The binder, a nanobody, covers a surface made of several loops, neighbouring helix and strand residues, and the C-terminal tail of a glutaredoxin domain-containing protein from Microbacteriaceae. Every structure and outcome here is a computed prediction, not a measurement.

Target sequence: MSASTTPAELPGTVLVYGRVDCTDTQRTRALLERLAVPAEFLDVESDAALAREAARLGGGPRVPVVRFPDGTVEVEPSDELVLDRLGLER

Starting binder: DVQLVESGGGLVQAGGSLRVSCAASGRTSSIKAMGWFRQAPGKEREFVAAIILKSGLTYYADSVKGRFTISRDSAKNTVYLQMNSLKPEDTAVYYCAARRVVYTPKDWGESEFDYWGQGTQVTVSS

Structure prediction before any mutation:
Amino acid sequence: MSASTTPAELPGTVLVYGRVDCTDTQRTRALLERLAVPAEFLDVESDAALAREAARLGGGPRVPVVRFPDGTVEVEPSDELVLDRLGLER
Amino acid sequence: DVQLVESGGGLVQAGGSLRVSCAASGRTSSIKAMGWFRQAPGKEREFVAAIILKSGLTYYADSVKGRFTISRDSAKNTVYLQMNSLKPEDTAVYYCAARRVVYTPKDWGESEFDYWGQGTQVTVSS
């Protein structure tokens, strides 16, 4: 487990709560990497506090839970929804 | 239809800090990103920083990373550039710019921006 040092207070950082072996988590992380979007991966299997926070934000057990810099949260978002929340066009 | 007005420029000693602001007015709902460019005497205008208004995503030129911070107000019509650890080479006219679309992959070239302010002078003395 690596400790996150990404400043959560900086604009532009996307939080991805998820599991390493989750296909949807992998897809969303790969999208953010391709877009060169600052993102922090929060492994819910590594820390029960992270699992609780993800469940609180997402309203349930499903992952990934994505928190955008403006505070909005999406559960299992499509790539197109992620682009829309980020203000980007293909 | 969109007007951009910069303020906050001035003279500051090297190592100092300065904050410049840009207020957008008019048809501001069409704007997706705002940013800053600068032009030093005898040089081409260069990208400094940008923010995507909806998401708050920020982008910086390598020369200013870690020293400059772009931010926006809650109404998303005003952006700020906090400039710390200023150097004489930061001396330039700073222009606010705005654009209606941000495509992927990202391109922060000046030709991608639709609206421009008149500029505000920042002078860093040694």

Numbering runs sequentially along each chain, not by an antibody scheme. At the start, the binder's CDR2 loop meets the target around Gly12, Val37 and Leu86, while CDR3 runs along the target's Leu88 and Glu89. Each design makes substitutions in the incumbent, the best binder so far, and is compared with it.

## Design 1

Ser55 in CDR2 touches the target's Leu86 and hydrogen-bonds to its backbone. What does S55L do?

Result: It ranks about the same and is not kept. The pose shifts, and leucine meets the target's Phe68, Pro69, Asp70 and Leu86. The wider contact may only offset the lost hydrogen bond.

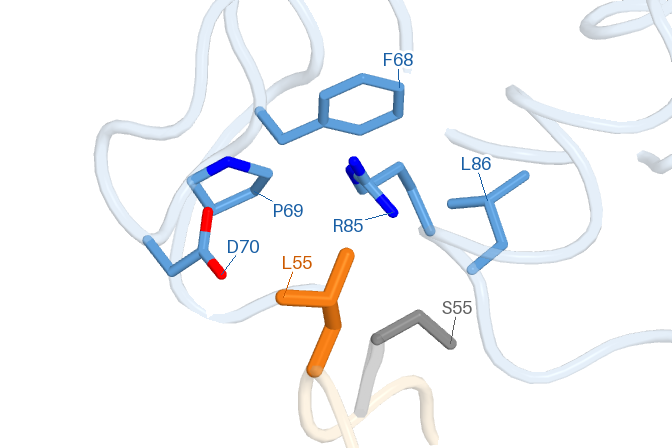
S55L beside the target's Phe68, Pro69, Asp70 and Leu86, with the old side chain gray, the new one orange and target residues blue. These views use one predicted model apiece and draw its polar contacts as dashes; the text follows the consensus of the predictions, so the two can differ.

## Design 2

Val102 in CDR3 rests against the target's Leu88 and pairs backbones with Glu89. How does V102N fare?

Result: The score is essentially unchanged, so valine stays. Asparagine hydrogen-bonds to the target's Gly87 backbone, but the Glu89 pairing and some neighbouring CDR3 contacts go, suggesting an even trade.

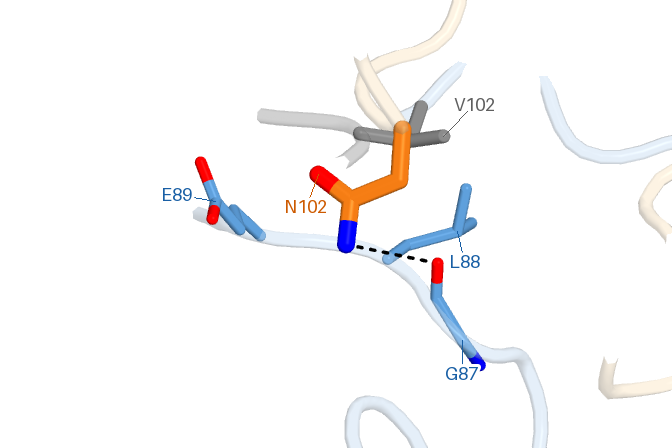
V102N with the target's Gly87, Leu88 and Glu89.

## Design 3

Tyr103 in CDR3 lies against the target's Glu89. What follows from Y103F?

Result: It is expected neither to help nor to hurt, and is set aside. Phenylalanine makes the same contact, so the hydroxyl appears dispensable.

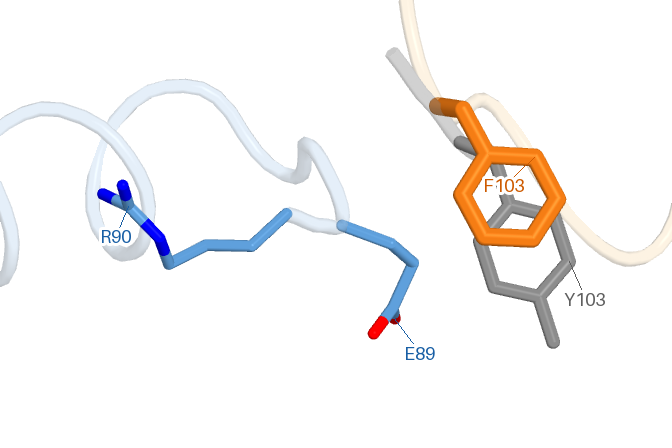
Y103F near the target's Glu89 and Arg90.

## Design 4

Leu57 in CDR2 contacts the target's Gly12, Val37 and Leu86. What is the effect of L57N?

Result: This design ranks far worse and is dropped. It cannot be placed reliably on the target, probably because a polar amide suits this hydrophobic patch poorly.

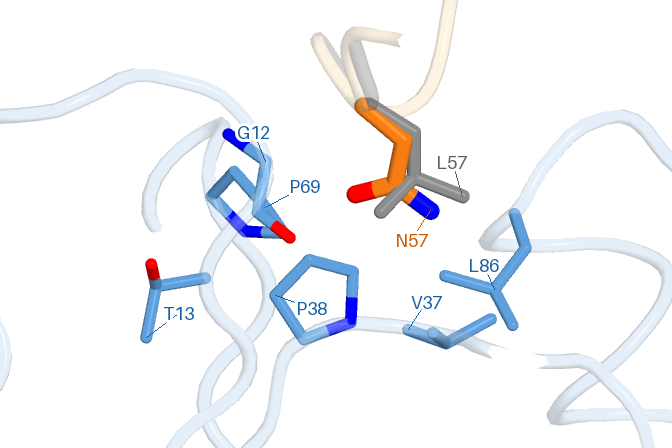
L57N laid onto the earlier pose, near the target's Gly12, Val37 and Leu86.

## Design 5

Lys106 in CDR3 hydrogen-bonds to the backbone of the target's Leu35. What does K106L change?

Result: It is expected to enhance affinity and becomes the incumbent. Leucine only grazes the target's Leu35, Ala36 and Leu88, while the binder's Leu57 trades the target's Leu86 for Pro69. Removing a charge from nonpolar surroundings may matter more than any new contact.

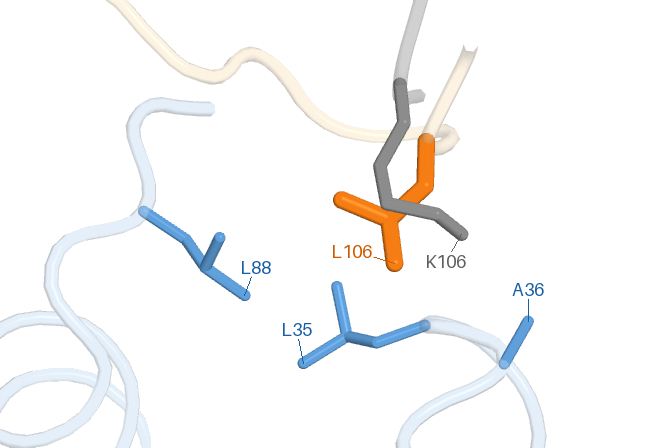
K106L with the target's Leu35, Ala36 and Leu88.

## Design 6

The binder's Thr58 now pairs backbones with the target's Gly12, Tyr103 touches Glu89, and Leu106 brushes Leu35, Ala36 and Leu88. How do T58N, Y103F and L106M perform together?

Result: They rank level with the incumbent, which stands. Asn58 loses the pairing, Phe103 keeps its contact, and Met106 settles against the target's Leu88. Small gains and losses may cancel.

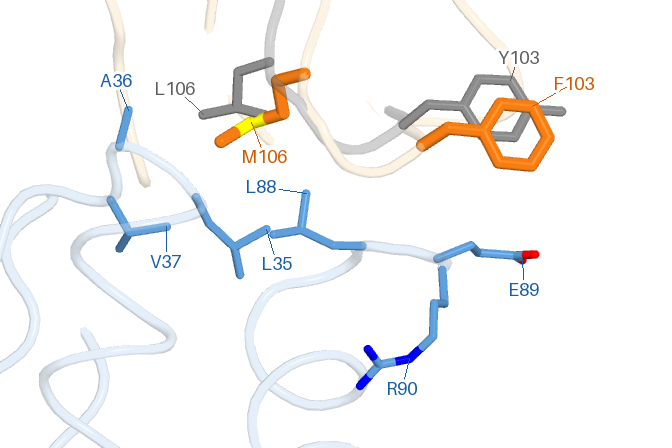
L106M and Y103F near the target's Leu35, Leu88 and Glu89.

## Design 7

Ile52 in CDR2 touches the target's Leu88. What comes of I52M?

Result: Predicted affinity holds steady, and isoleucine stays. Methionine also reaches the target's Gly87, but the binder's Lys54 loses its salt bridge to the target's Asp84, perhaps offsetting that gain.

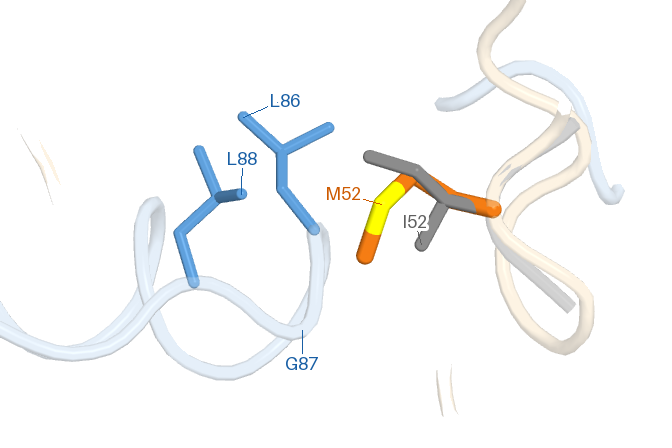
I52M with the target's Leu86, Gly87 and Leu88.

## Design 8

The binder's Leu57 now sits against the target's Val37, Pro38 and Pro69. How does L57S compare?

Result: It is far inferior by the score and is discarded. As with asparagine, no dependable pose emerges, which suggests that this patch needs a sizeable nonpolar side chain.

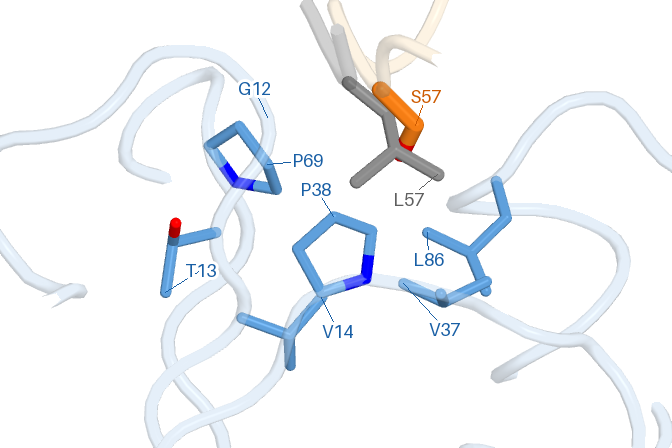
L57S among the target's Val37, Pro38, Pro69 and Leu86.

## Design 9

The binder's Ser55 hydrogen-bonds to the backbones of the target's Asp70 and Leu86, and Thr58 pairs with Gly12. What happens with S55P and T58G?

Result: The pair ranks better and is carried forward. Pro55 nestles against the target's Pro69, Asp70, Arg85 and Leu86. Gly58 makes little contact, but the binder's Gly56 takes over the Gly12 pairing, and the Lys54 salt bridge goes. Proline may stiffen the loop while glycine lets it settle, though their contributions cannot be separated.

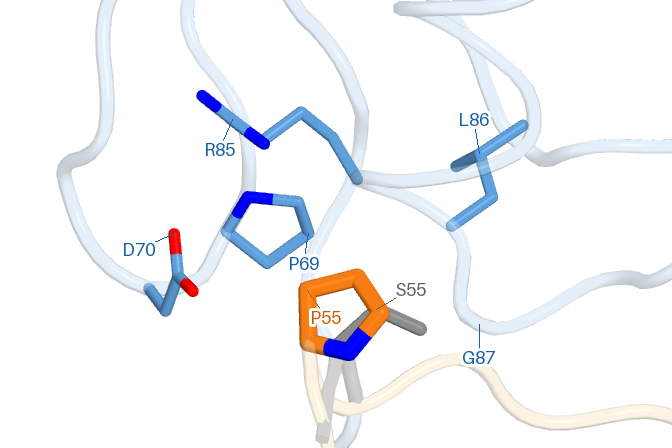
S55P, with the old binder laid onto the new pose, beside the target's Pro69, Asp70, Arg85 and Leu86.

## Design 10

The binder's Gly58 skims the target's Pro11 and Pro38, Tyr59 touches Ala36, and Phe113 has no steady partner. What do G58Q, Y59F and F113Y bring?

Result: Together they are expected to help, giving a new incumbent. Gln58 takes back the pairing with the target's Gly12, Phe59 meets Pro38, and Pro55 gains a backbone hydrogen bond with Asp70. Tyr113 still has no steady contact. A better seated CDR2 is plausible, but no single substitution can be credited.

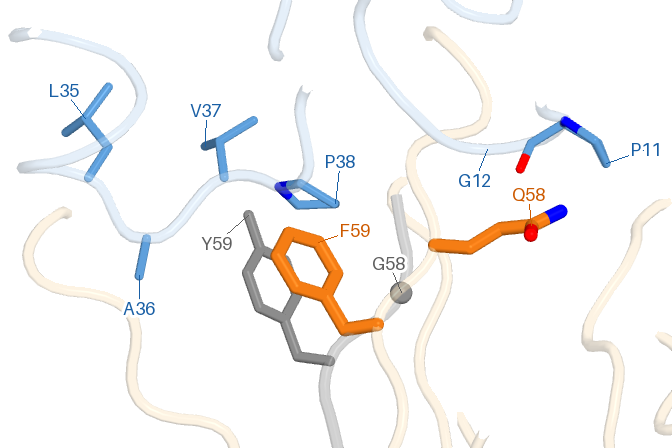
Y59F and G58Q near the target's Gly12, Ala36 and Pro38.

## Design 11

The binder's Tyr103 still lies against the target's Glu89. How does Y103V rank?

Result: It ranks worse, so tyrosine stays. Valine keeps that contact, but the binder's Val101 loses its own with Glu89. Since phenylalanine was tolerated, an aromatic ring may help hold this stretch in place.

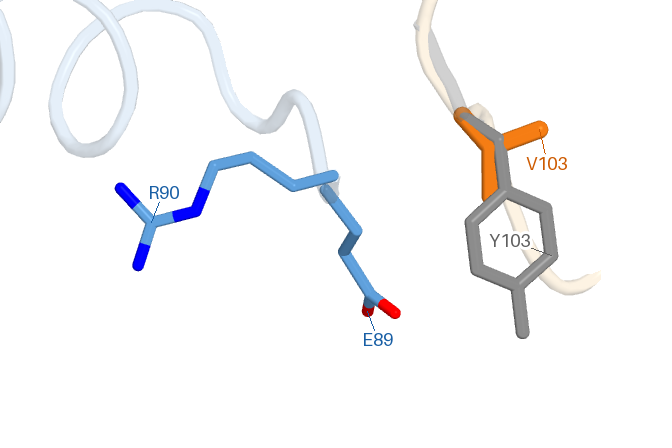
Y103V near the target's Glu89 and Arg90.

## Design 12

The binder's Val102 touches the target's Leu88 and pairs with Glu89, while Pro105 has no steady contact. What do V102I and P105L do?

Result: They are expected to reduce affinity greatly and are rejected. Ile102 keeps valine's contacts and Leu105 reaches the target's Val37 and Leu88, but the binder's Thr104 comes away from Leu35 and Leu88, and Pro55 from Leu86. Proline may have been shaping CDR3, though either substitution could be responsible.

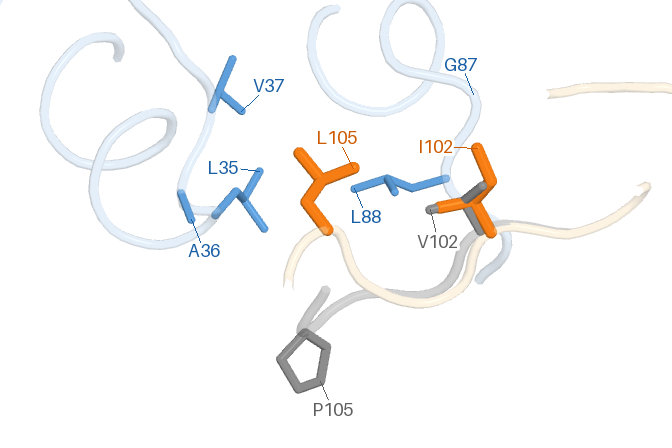
V102I and P105L with the target's Leu35, Val37 and Leu88.

## Design 13

The binder's Pro55 contacts the target's Pro69, Asp70, Arg85 and Leu86, and Gln58 pairs with Gly12. How do P55D and Q58Y fare?

Result: The design ranks far worse and is not kept. Its placement is too uncertain to show contacts. Aspartate could be repelled by the target's Asp70, or tyrosine could crowd the Gly12 loop.

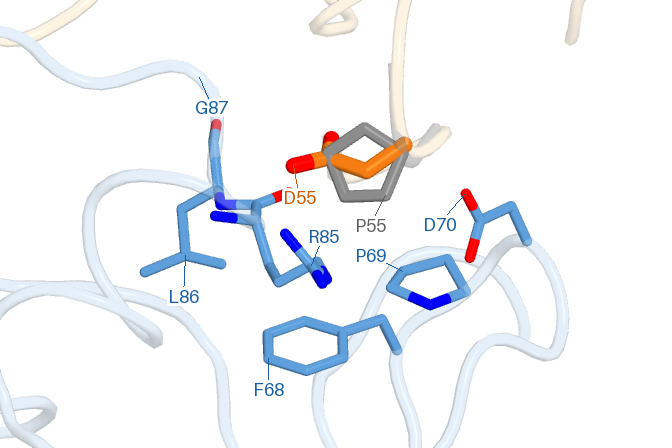
P55D laid onto the earlier pose, near the target's Pro69, Asp70, Arg85 and Leu86.

## Design 14

The binder's Pro55 spans that same site, and Leu106 lightly touches the target's Leu35, Ala36 and Leu88. What follows from P55A and L106S?

Result: The pair is expected to hurt badly, and the incumbent stands. Ala55 keeps the hydrogen bond with the target's Asp70 but otherwise touches only Leu86, and Ser106 makes faint contact. Lost nonpolar surface at either position may be the cause, and the returning Lys54 salt bridge does not make up for it.

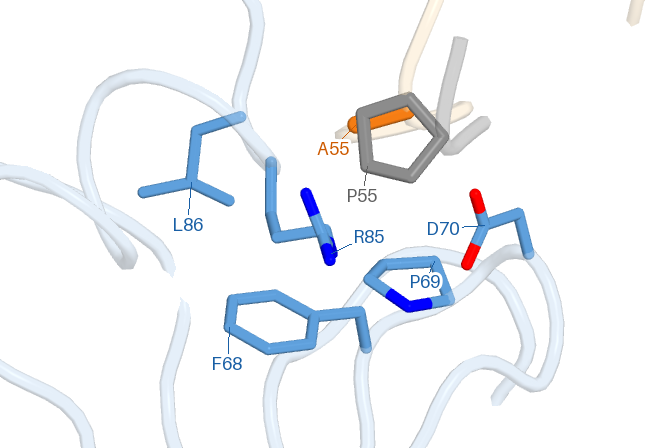
P55A beside the target's Pro69, Asp70, Arg85 and Leu86.

## Design 15

The binder's Leu106 sits at the edge of the target's Leu35, Ala36 and Leu88. What does L106R do?

Result: By the score it is far inferior, so leucine stays. Arginine hydrogen-bonds to the backbones of the target's Leu35 and Ala36, while the binder's Thr104 loses a hydrogen bond to Glu89. As with lysine, positive charge seems unwelcome despite the bonds it forms.

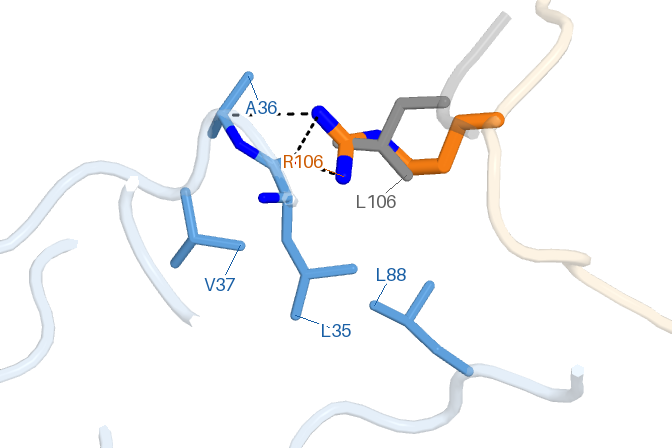
L106R with the target's Leu35, Ala36 and Leu88.

## Design 16

The binder's Gln58 touches the target's Gly12 and pairs with its backbone. What is the effect of Q58H?

Result: It is superior by the score and becomes the incumbent. Histidine keeps the pairing and adds the target's Pro11, while the binder's Leu57 trades Thr13 and Pro38 for Leu86. Its flat ring may fit well against the proline.

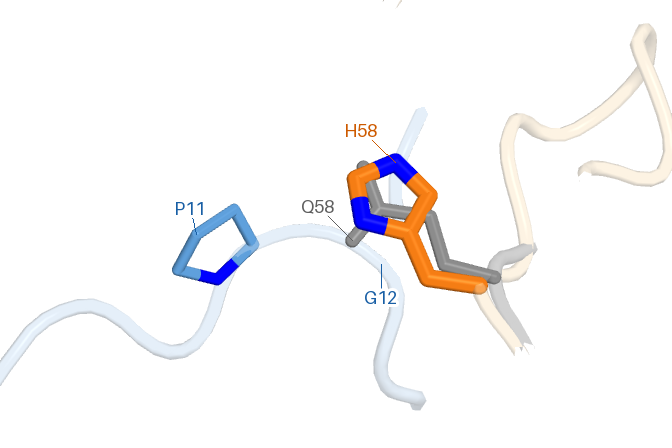
Q58H with the target's Pro11 and Gly12.

## Design 17

Arg100 in CDR3 has no steady contact with the target. What comes of R100K?

Result: The ranking hardly moves, and arginine stays. Lysine keeps the charge and likewise finds no partner.

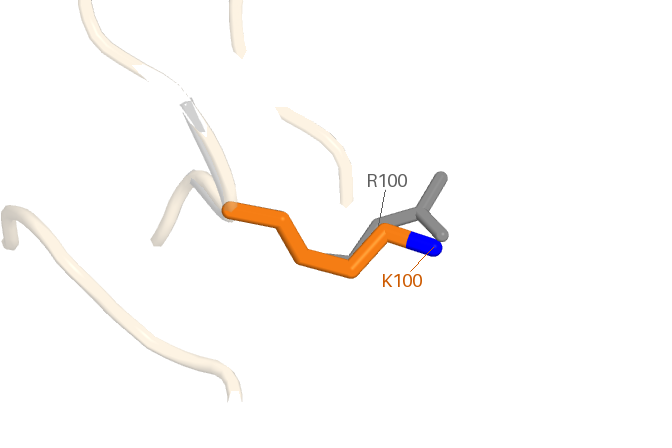
R100K, with no target residue close enough to draw.

## Design 18

The binder's Phe59 rests against the target's Pro38. How does F59M compare?

Result: It is expected to reduce affinity and is not adopted. Methionine still touches Pro38, but the binder's Leu57 shifts from the target's Leu86 to Pro38. A rigid ring may suit proline better than a flexible chain does.

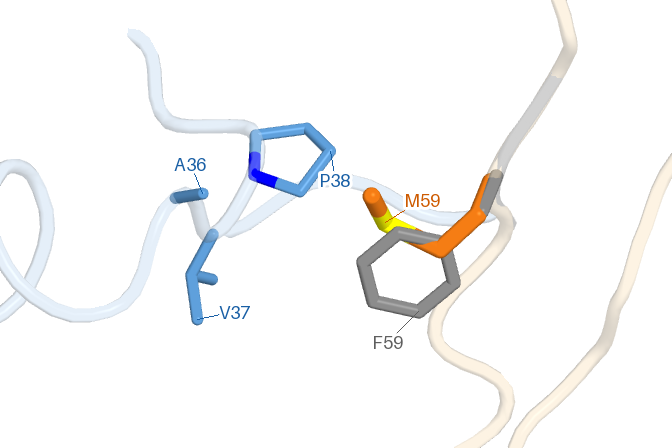
F59M with the target's Ala36, Val37 and Pro38.

## What this target wants

Design 16 is the best overall. It carries S55P, T58H, Y59F, K106L and F113Y, ranks far better than the start, and has a confidently predicted interface.

Final binder: DVQLVESGGGLVQAGGSLRVSCAASGRTSSIKAMGWFRQAPGKEREFVAAIILKPGLHFYADSVKGRFTISRDSAKNTVYLQMNSLKPEDTAVYYCAARRVVYTPLDWGESEYDYWGQGTQVTVSS

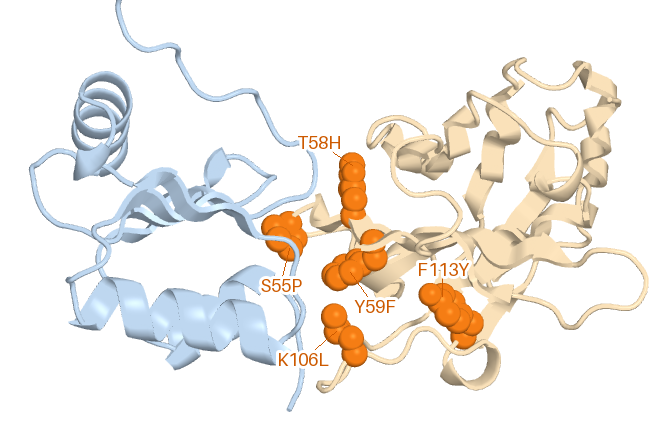
The final complex, with the target pale blue, the binder pale orange and the side chains that differ from the start as orange spheres.

In CDR2, the predictions favor a hydrophobic Leu57 against the target's Val37, Pro69 and Leu86, flanked by rings. His58 covers the target's Pro11 and pairs with Gly12, and Phe59 meets Pro38. Pro55 sits between the target's Phe68 to Asp70 stretch and Arg85 and Leu86, although it was never tested alone.

In CDR3, they favor Val102 and Thr104 pairing backbones with the target's Glu89 and touching Leu88, with Val101 and an aromatic residue at 103 alongside. Binder position 106 does best uncharged and nonpolar, and Pro105 is safest left in place.

The predictions argue against small polar residues at binder position 57, positive charge at 106, and giving up the rings at 59 or 103. Extra hydrogen bonds or a salt bridge do not appear to compensate for a poorer nonpolar fit.